# An antibody against an MPN domain-containing protein

The antibody covered a surface made of a helix and the neighbouring strands and loops of an MPN domain-containing protein from Leptospirillum. Its heavy chain lay mainly against the helix, and its light chain against the loops and strands. All structures and outcomes described here were predicted by computation, and none was measured.

Target sequence: MANESPQPIFFSMALYQSIVAHARSVHPEECCGLIASDQKGTPVRVIPMTNTLHSPVRYQMDPKEQFSVGKSLRLDGLSLWGIYHSHSISEAYPSVVDVNLAYYPDLFYLITSPVTTPPSLRMFQIKDGKITEVPLIVKEDD

Starting antibody Fv: VH: QVQLVQSGAEVKKPGASVKVSCKAFGYTFTDHIMHWVRQAPGQGLEWVGWIEPKEGNTRYAQKFQGRVTMTRDTSISTAYMELSRLRSDDTAVYYCARDPDLFPGRLDSWGQGTMVTVSS VL: DIQMTQSPSSVSASVGDRVTIACQASQYIIKKLNWYQQRPGKAPQLLIYAASELLSGVPSRFSGSGSGTDFTLTINSLQPEDFATYYCQQTLQVRTTFGGGTKLEIK

The predicted pose of the binder on its target:
Amino acid sequence: MANESPQPIFFSMALYQSIVAHARSVHPEECCGLIASDQKGTPVRVIPMTNTLHSPVRYQMDPKEQFSVGKSLRLDGLSLWGIYHSHSISEAYPSVVDVNLAYYPDLFYLITSPVTTPPSLRMFQIKDGKITEVPLIVKEDD
Amino acid sequence: QVQLVQSGAEVKKPGASVKVSCKAFGYTFTDHIMHWVRQAPGQGLEWVGWIEPKEGNTRYAQKFQGRVTMTRDTSISTAYMELSRLRSDDTAVYYCARDPDLFPGRLDSWGQGTMVTVSS
Amino acid sequence: DIQMTQSPSSVSASVGDRVTIACQASQYIIKKLNWYQQRPGKAPQLLIYAASELLSGVPSRFSGSGSGTDFTLTINSLQPEDFATYYCQQTLQVRTTFGGGTKLEIK
């Protein structure tokens, strides 16, 4: 009750569009990927990953790609910031499976869904089965 | 089981250089970044830098830029840290530590430490 | 670089006590914070990563909390082996930095 809503996180239109485009390219399968931040914790890069399950209701990132991306980010001076996936027919909210598989408690979890027009993109923190939504505001690129 | 074994203690004079080695066991050496962290007697931990062993890329703390060189020999799974133009305040235990994850930057396995003493 | 400030610098406590150690970052670091334990004469050992995740094998009496800039390590029911120095570490930046340490001494 005394808990205030988390401060909004701002996303560039380019980052939003990259995630939505990835989701569309593999629809009706779920897409997945990573998001990197700069040295101030600002999200700056979307990194599409292969969903090895090729499934409309689940995802699993390719372990070899994950490993390669992690090393590349360190070399570029970037940090892992978030993980995203798409829902093909449900709203952009974590399922029970999503919560049970949220292994990265220090990352933001983003979900995009085509159920609305334009597609929604929502962001969450997930720890010990508890979901906390973090407001995400997409702002226009200059 | 991951194990990091470092070279033995060194005594050096001011102005000299020291090269500390760290041999890795129990994992694929080229798959993980290796960090170097030092600790002066009675003091806290101070990050020196890291090396990415597959391609040999490095990052150093600003304080050590120009004096430290980190290298590796992948054929023997060994990382090296060389510190030049030694001064008395470089006296410390130097640790190597493995970064096991590509994401959080945690140091989950540490070598036993190498005491480097710089004295006249 | 991000400065990590630990408090207190030392604390005296008895076996069975509850102790809380604080760590403050000079900027927002999300949850990219680790805690290490260093027993006298030994290398540091990782206890907690991602602010609150216990490494496998770490006793459940240890817990971590916080997000953003303010973080705590709590030890419930201190044991004799817990008397050590504790360090926090930020991992948001490639140039990682450690706090100054908190020495936990037996009263």

Residues are numbered sequentially along each chain, and antibody residues are marked heavy or light. Each round mutated the current lead, the best design up to that point, and was compared with it.

## The helix and the loops beside it

Round 1 made heavy Asp31Glu in CDR-H1, where the aspartate rested against target Phe67. Should this mutation be made, the model predicted, recognition of the target would continue about unaltered. Glutamate kept the contact and the charge, so its extra length probably mattered little. The starting design remained the current lead.

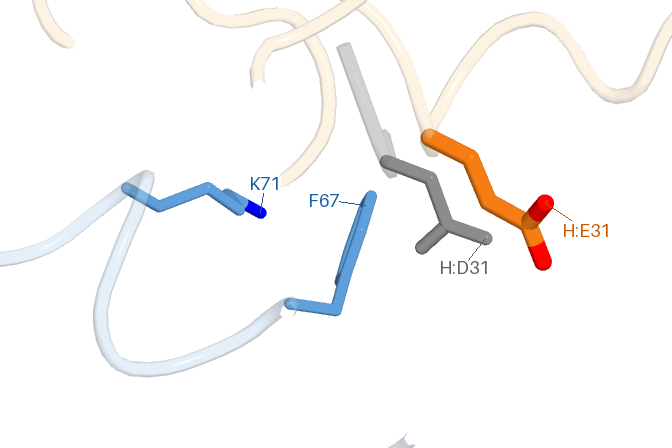
Heavy Asp31Glu beside target Phe67 and Lys71, with the old side chain gray, the new one orange and target residues blue. Each close-up shows one of several predicted models, with close polar atoms joined by dashes; the text follows the consensus of the predictions, so the two can differ.

Round 2 combined heavy Glu52Ala/Pro104Asp. In CDR-H2, heavy Glu52 lay against target Lys71 and Leu75 and formed a salt bridge with the lysine, while heavy Pro104 in CDR-H3 grazed target Arg74. Basically, the pair pushed predicted binding downward. The variant could not be placed reliably on the target. Losing the salt bridge was a plausible cost, but neither mutation was tested alone.

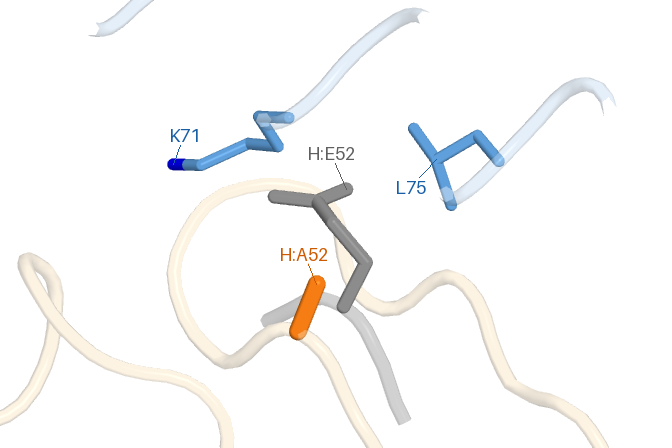
Heavy Glu52Ala with target Lys71 and Leu75.

Round 3 made light Leu92Gln in CDR-L3. The leucine sat against target Gly41, and its backbone hydrogen-bonded to target Ser79. The model's output was impaired binding, with no dependable structure. A polar amide may have suited that spot less well than a hydrophobic side chain.

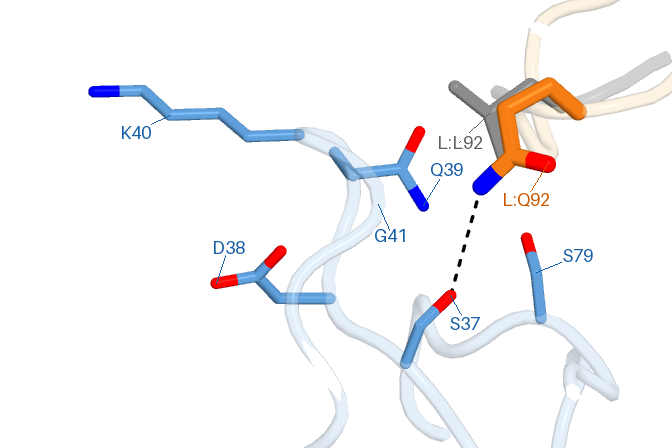
Light Leu92Gln with target Ser37 through Gly41 and Ser79.

Round 4 introduced heavy Asp31Lys/Pro104Lys, replacing residues that touched target Phe67 and, lightly, Arg74. Should both be made, recognition was expected to deteriorate. No trustworthy pose emerged, so the charge reversal and the replacement of the rigid proline both remained possible causes.

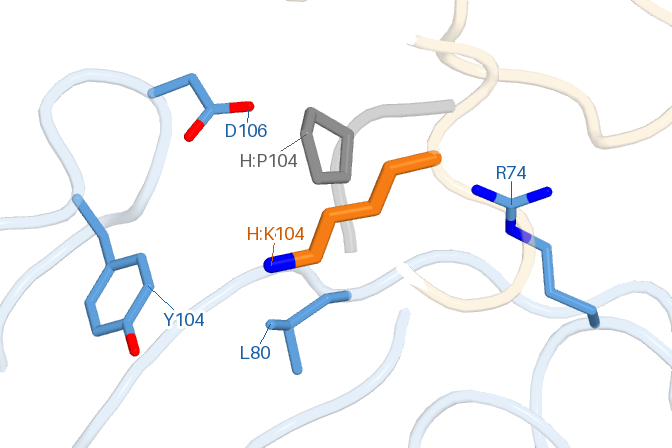
Heavy Pro104Lys, laid onto the earlier design's pose, with target Arg74, Leu80, Tyr104 and Asp106.

Round 5 paired light Ile30Phe/Ala50Arg. The CDR-L1 isoleucine leaned on target Phe108, and the CDR-L2 alanine on target Asp106. In essence, the pair moved modelled binding downward. The new contacts were uncertain. Both side chains grew, so crowding at either could have outweighed any attraction between arginine and the target's aspartate.

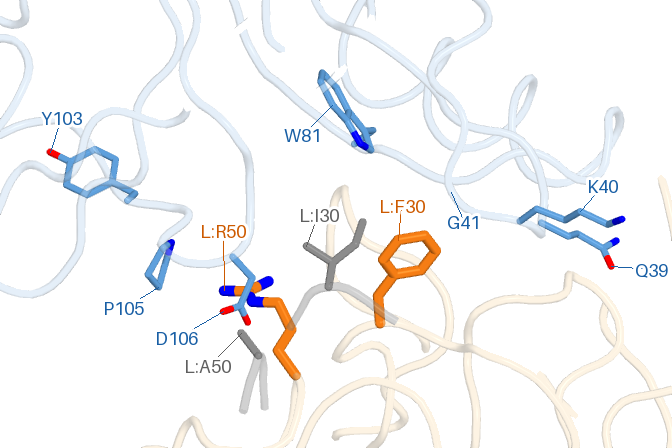
Light Ile30Phe/Ala50Arg with target residues including Gly41, Trp81, Tyr103 and Asp106.

## CDR-L3 and CDR-H1

Round 6 made light Val94Ile in CDR-L3. The valine touched target Gly77 and hydrogen-bonded through its backbone to target Gln39. The model returned impaired binding and no reliable placement. Isoleucine is only one carbon larger, which suggested little spare room against this target loop.

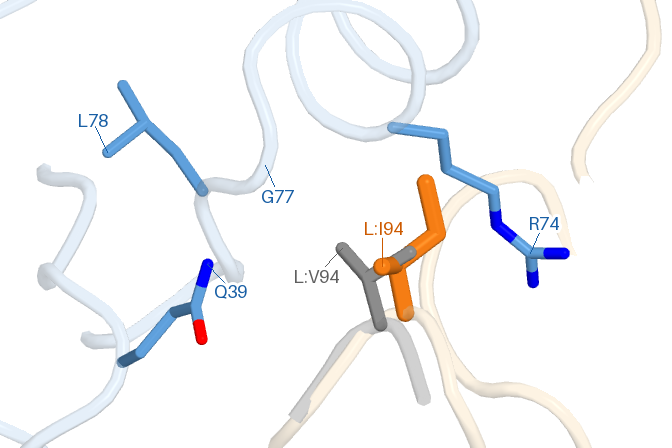
Light Val94Ile with target Gln39, Arg74, Gly77 and Leu78.

Round 7 made heavy Thr30Val in CDR-H1, where the backbone hydrogen-bonded to target Lys71. With this mutation, recognition was predicted to continue much as before. Valine only brushed target Phe67 and Lys71, so the hydrogen bond apparently contributed little. The mutation was not kept.

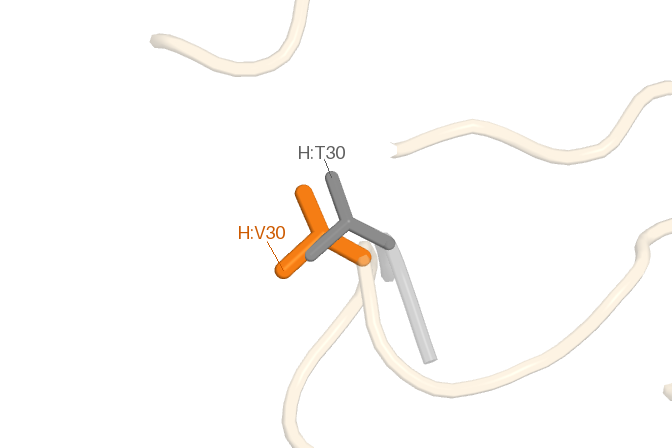
Heavy Thr30Val, with no target residue near enough to be drawn.

Round 8 combined heavy His32Asn/light Val94Ile. The CDR-H1 histidine had no consistent target contact, while the valine met target Gln39 and Gly77. Basically, the combination pushed expected binding downward, leaving no dependable pose. The isoleucine had been unfavorable alone and might have sufficed here. The starting design was still the current lead.

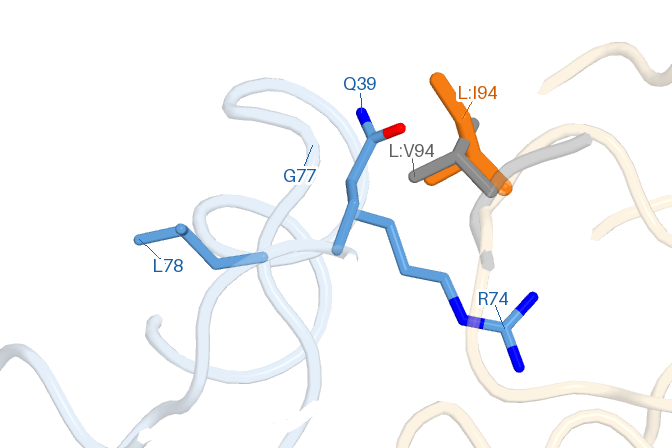
Light Val94Ile from the double mutant, with target Gln39, Arg74, Gly77 and Leu78.

## CDR-H3 at the helix

Round 9 made heavy Leu102Tyr, replacing a leucine that lay against target Gln66. The model's output was improved binding, and the variant became the current lead. The tyrosine merely grazed target Tyr104, while target Arg74 lost its packing with heavy Trp50 and its backbone hydrogen bond with heavy Asp101. These contacts did not explain the gain.

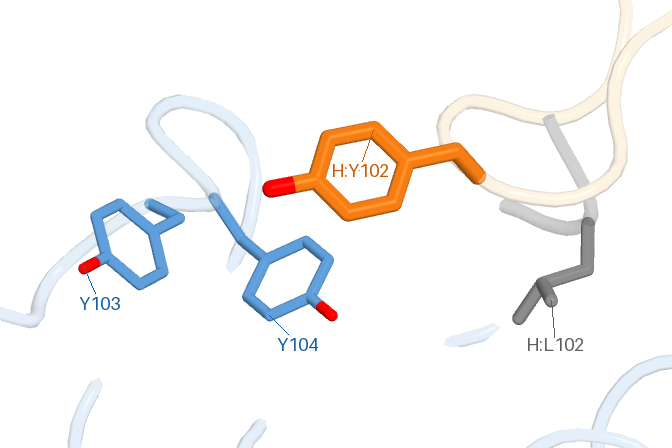
Heavy Leu102Tyr with target Tyr103 and Tyr104, the old binder laid onto the new pose.

## CDR-L1 and CDR-L2

Round 10 made light Ser52Gly in CDR-L2, where the serine now only just reached target Lys127. Should the side chain be removed, the prediction ran, recognition would stay about the same. Glycine also skimmed that lysine, and heavy Asp101 gained contact with target Phe67. The serine's hydroxyl seemed dispensable in this setting, and the current lead was unchanged.

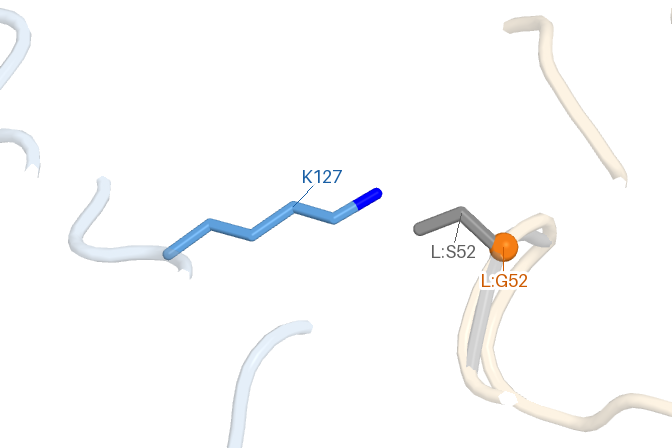
Light Ser52Gly with target Lys127.

Round 11 made light Lys31Gln in CDR-L1. The lysine had glancing contacts with target Pro105, Asp106, Gln125 and Lys127. In short, the mutation pushed predicted binding upward, and it was carried forward. Glutamine hydrogen-bonded to target Lys127, which lost its salt bridge with light Glu53, and heavy Asp101 settled against target Phe67. The likely benefit was that a neutral hydrogen-bond partner replaced a positive charge near the target's lysine.

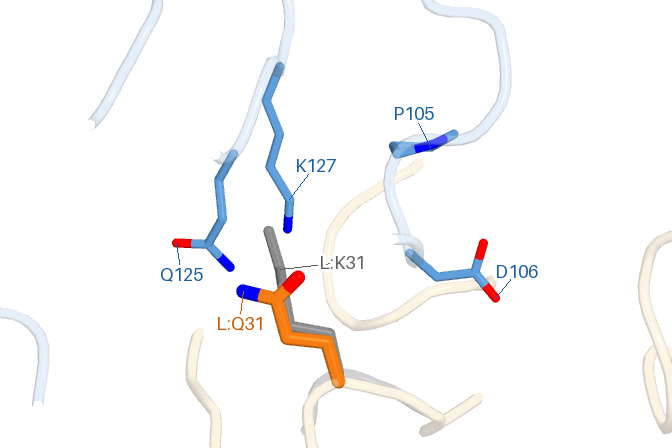
Light Lys31Gln with target Pro105, Asp106, Gln125 and Lys127.

Round 12 made light Gln27Ile in CDR-L1, where the glutamine hydrogen-bonded to the backbone of target Gln39. The model reported greatly impaired binding and could not place the antibody with confidence. Isoleucine's side chain cannot form that bond, which may have helped secure the light chain to the loop.

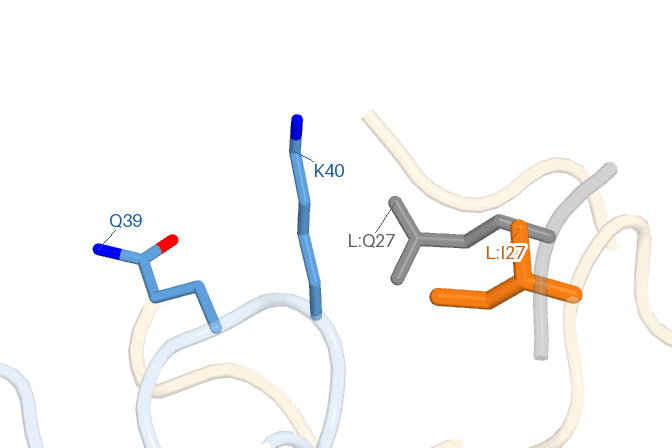
Light Gln27Ile with target Gln39 and Lys40.

Round 13 made light Gln31Thr, replacing the glutamine bonded to target Lys127. Should threonine stand here, recognition was predicted to deteriorate. It touched the lysine without a hydrogen bond. Light Ser52 also lost its bond to that lysine, and heavy Asp31 and Asp101 lost their packing against target Phe67. Threonine was probably too short to bond as glutamine had, and glutamine stayed.

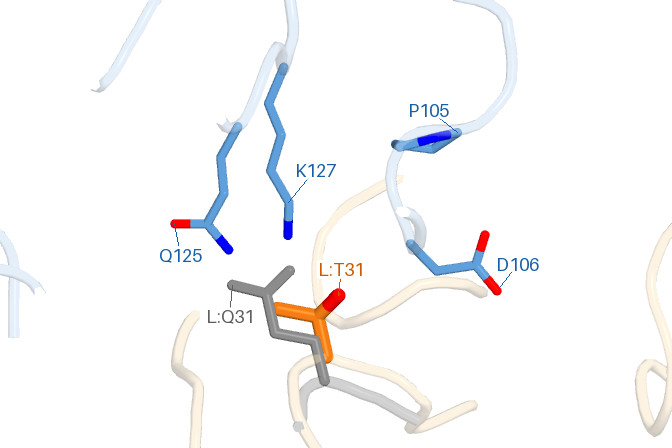
Light Gln31Thr with target Pro105, Asp106, Gln125 and Lys127.

## The heavy chain between helix and loop

Round 14 combined heavy Pro104Arg/Gly105Pro in CDR-H3. The original proline now rested on target Arg74, which the glycine scarcely reached. Basically, the pair pushed predicted binding sharply upward, and both mutations joined the current lead.

Heavy Arg104 lay against target Tyr104 and formed a salt bridge with target Asp106, while heavy Pro105 took over the packing on target Arg74. That arginine regained its contacts with heavy Trp50 and the heavy Asp101 backbone, and heavy Tyr102 replaced heavy Asp101 against target Phe67. Heavy Phe103 left target Tyr104, and light Ile30 left target Phe108.

The new arginine plausibly supplied charge pairing while the new proline stiffened the loop, but their effects were not separated. Lysine at heavy position 104 had belonged to an unfavorable pair, so a positive charge there was no guarantee.

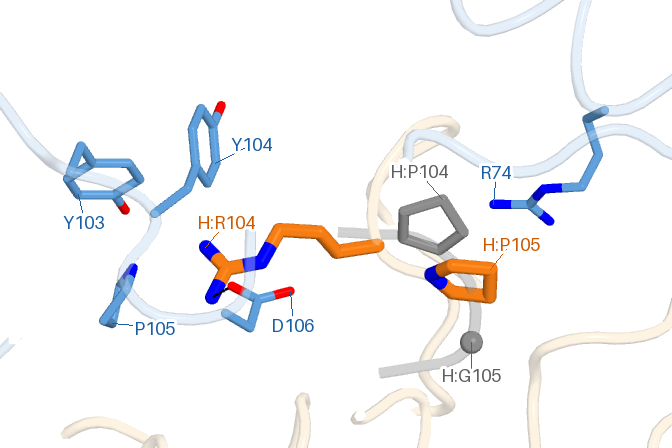
Heavy Pro104Arg/Gly105Pro with target Arg74, Tyr103, Tyr104, Pro105 and Asp106.

Round 15 paired heavy Glu55Tyr/Phe103Ser. The CDR-H2 glutamate formed a salt bridge with target Lys71, and the CDR-H3 phenylalanine nestled among target Leu34, Gln66, Val69, Gly70 and Leu80. The model's output was impaired binding, and the pair was dropped. Tyrosine only grazed target Lys71, and serine retained just target Leu80. Heavy Glu52 gained contact with target Leu75, but heavy Asp31 and Trp50 lost target Phe67 and Arg74, respectively. The missing salt bridge, the reduced hydrophobic packing or both could have been responsible.

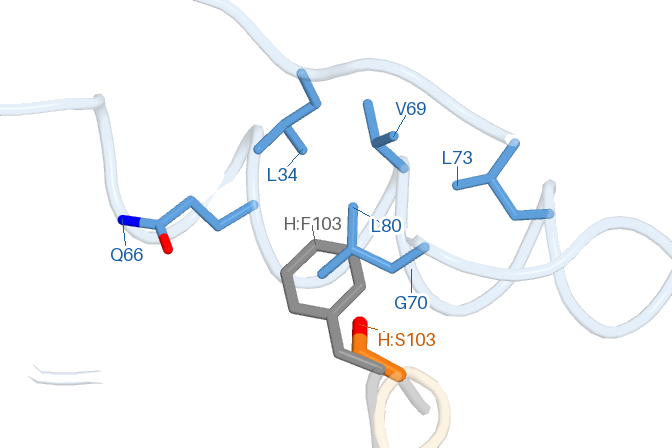
Heavy Phe103Ser with target Leu34, Gln66, Val69, Gly70, Leu73 and Leu80.

## The whole interface

The best design was that of round 14, carrying heavy Leu102Tyr/Pro104Arg/Gly105Pro and light Lys31Gln. Its predicted binding was far better than the start's, and its interface was modelled with confidence.

Final sequence: VH: QVQLVQSGAEVKKPGASVKVSCKAFGYTFTDHIMHWVRQAPGQGLEWVGWIEPKEGNTRYAQKFQGRVTMTRDTSISTAYMELSRLRSDDTAVYYCARDPDYFRPRLDSWGQGTMVTVSS VL: DIQMTQSPSSVSASVGDRVTIACQASQYIIQKLNWYQQRPGKAPQLLIYAASELLSGVPSRFSGSGSGTDFTLTINSLQPEDFATYYCQQTLQVRTTFGGGTKLEIK

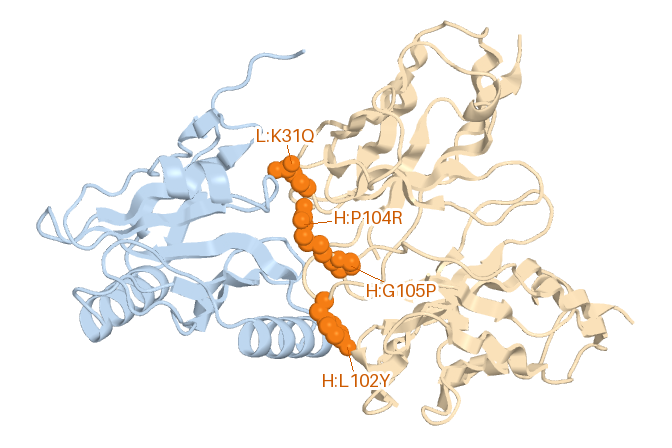
The final complex, with the target pale blue, the binder pale orange and side chains that differ from the start as orange spheres.

Along the helix, the predictions favored acidic partners for the target's basic residues: heavy Glu52 and Glu55 for target Lys71, and heavy Asp99 for target Arg74. Heavy Ile33, Trp50, Tyr102 and Pro105 packed around that arginine, and the ring of heavy Phe103 covered the largely hydrophobic patch nearby. Toward target Tyr104 and Asp106, they favored heavy Arg104 together with heavy Pro105.

On the light chain, they favored glutamine at position 27 for the backbone of target Gln39, and leucine at position 92 against the same loop. Glutamine was also preferred to lysine or threonine at light position 31, although in the final complex it lay against target Asp106 while light Ser52 bonded to target Lys127.

The predictions argued against isoleucine at light positions 27 and 94 and glutamine at light position 92. Less certainly, because the mutations came in pairs, they disfavored enlarging light positions 30 and 50, removing the acids around target Lys71, or shrinking heavy Phe103.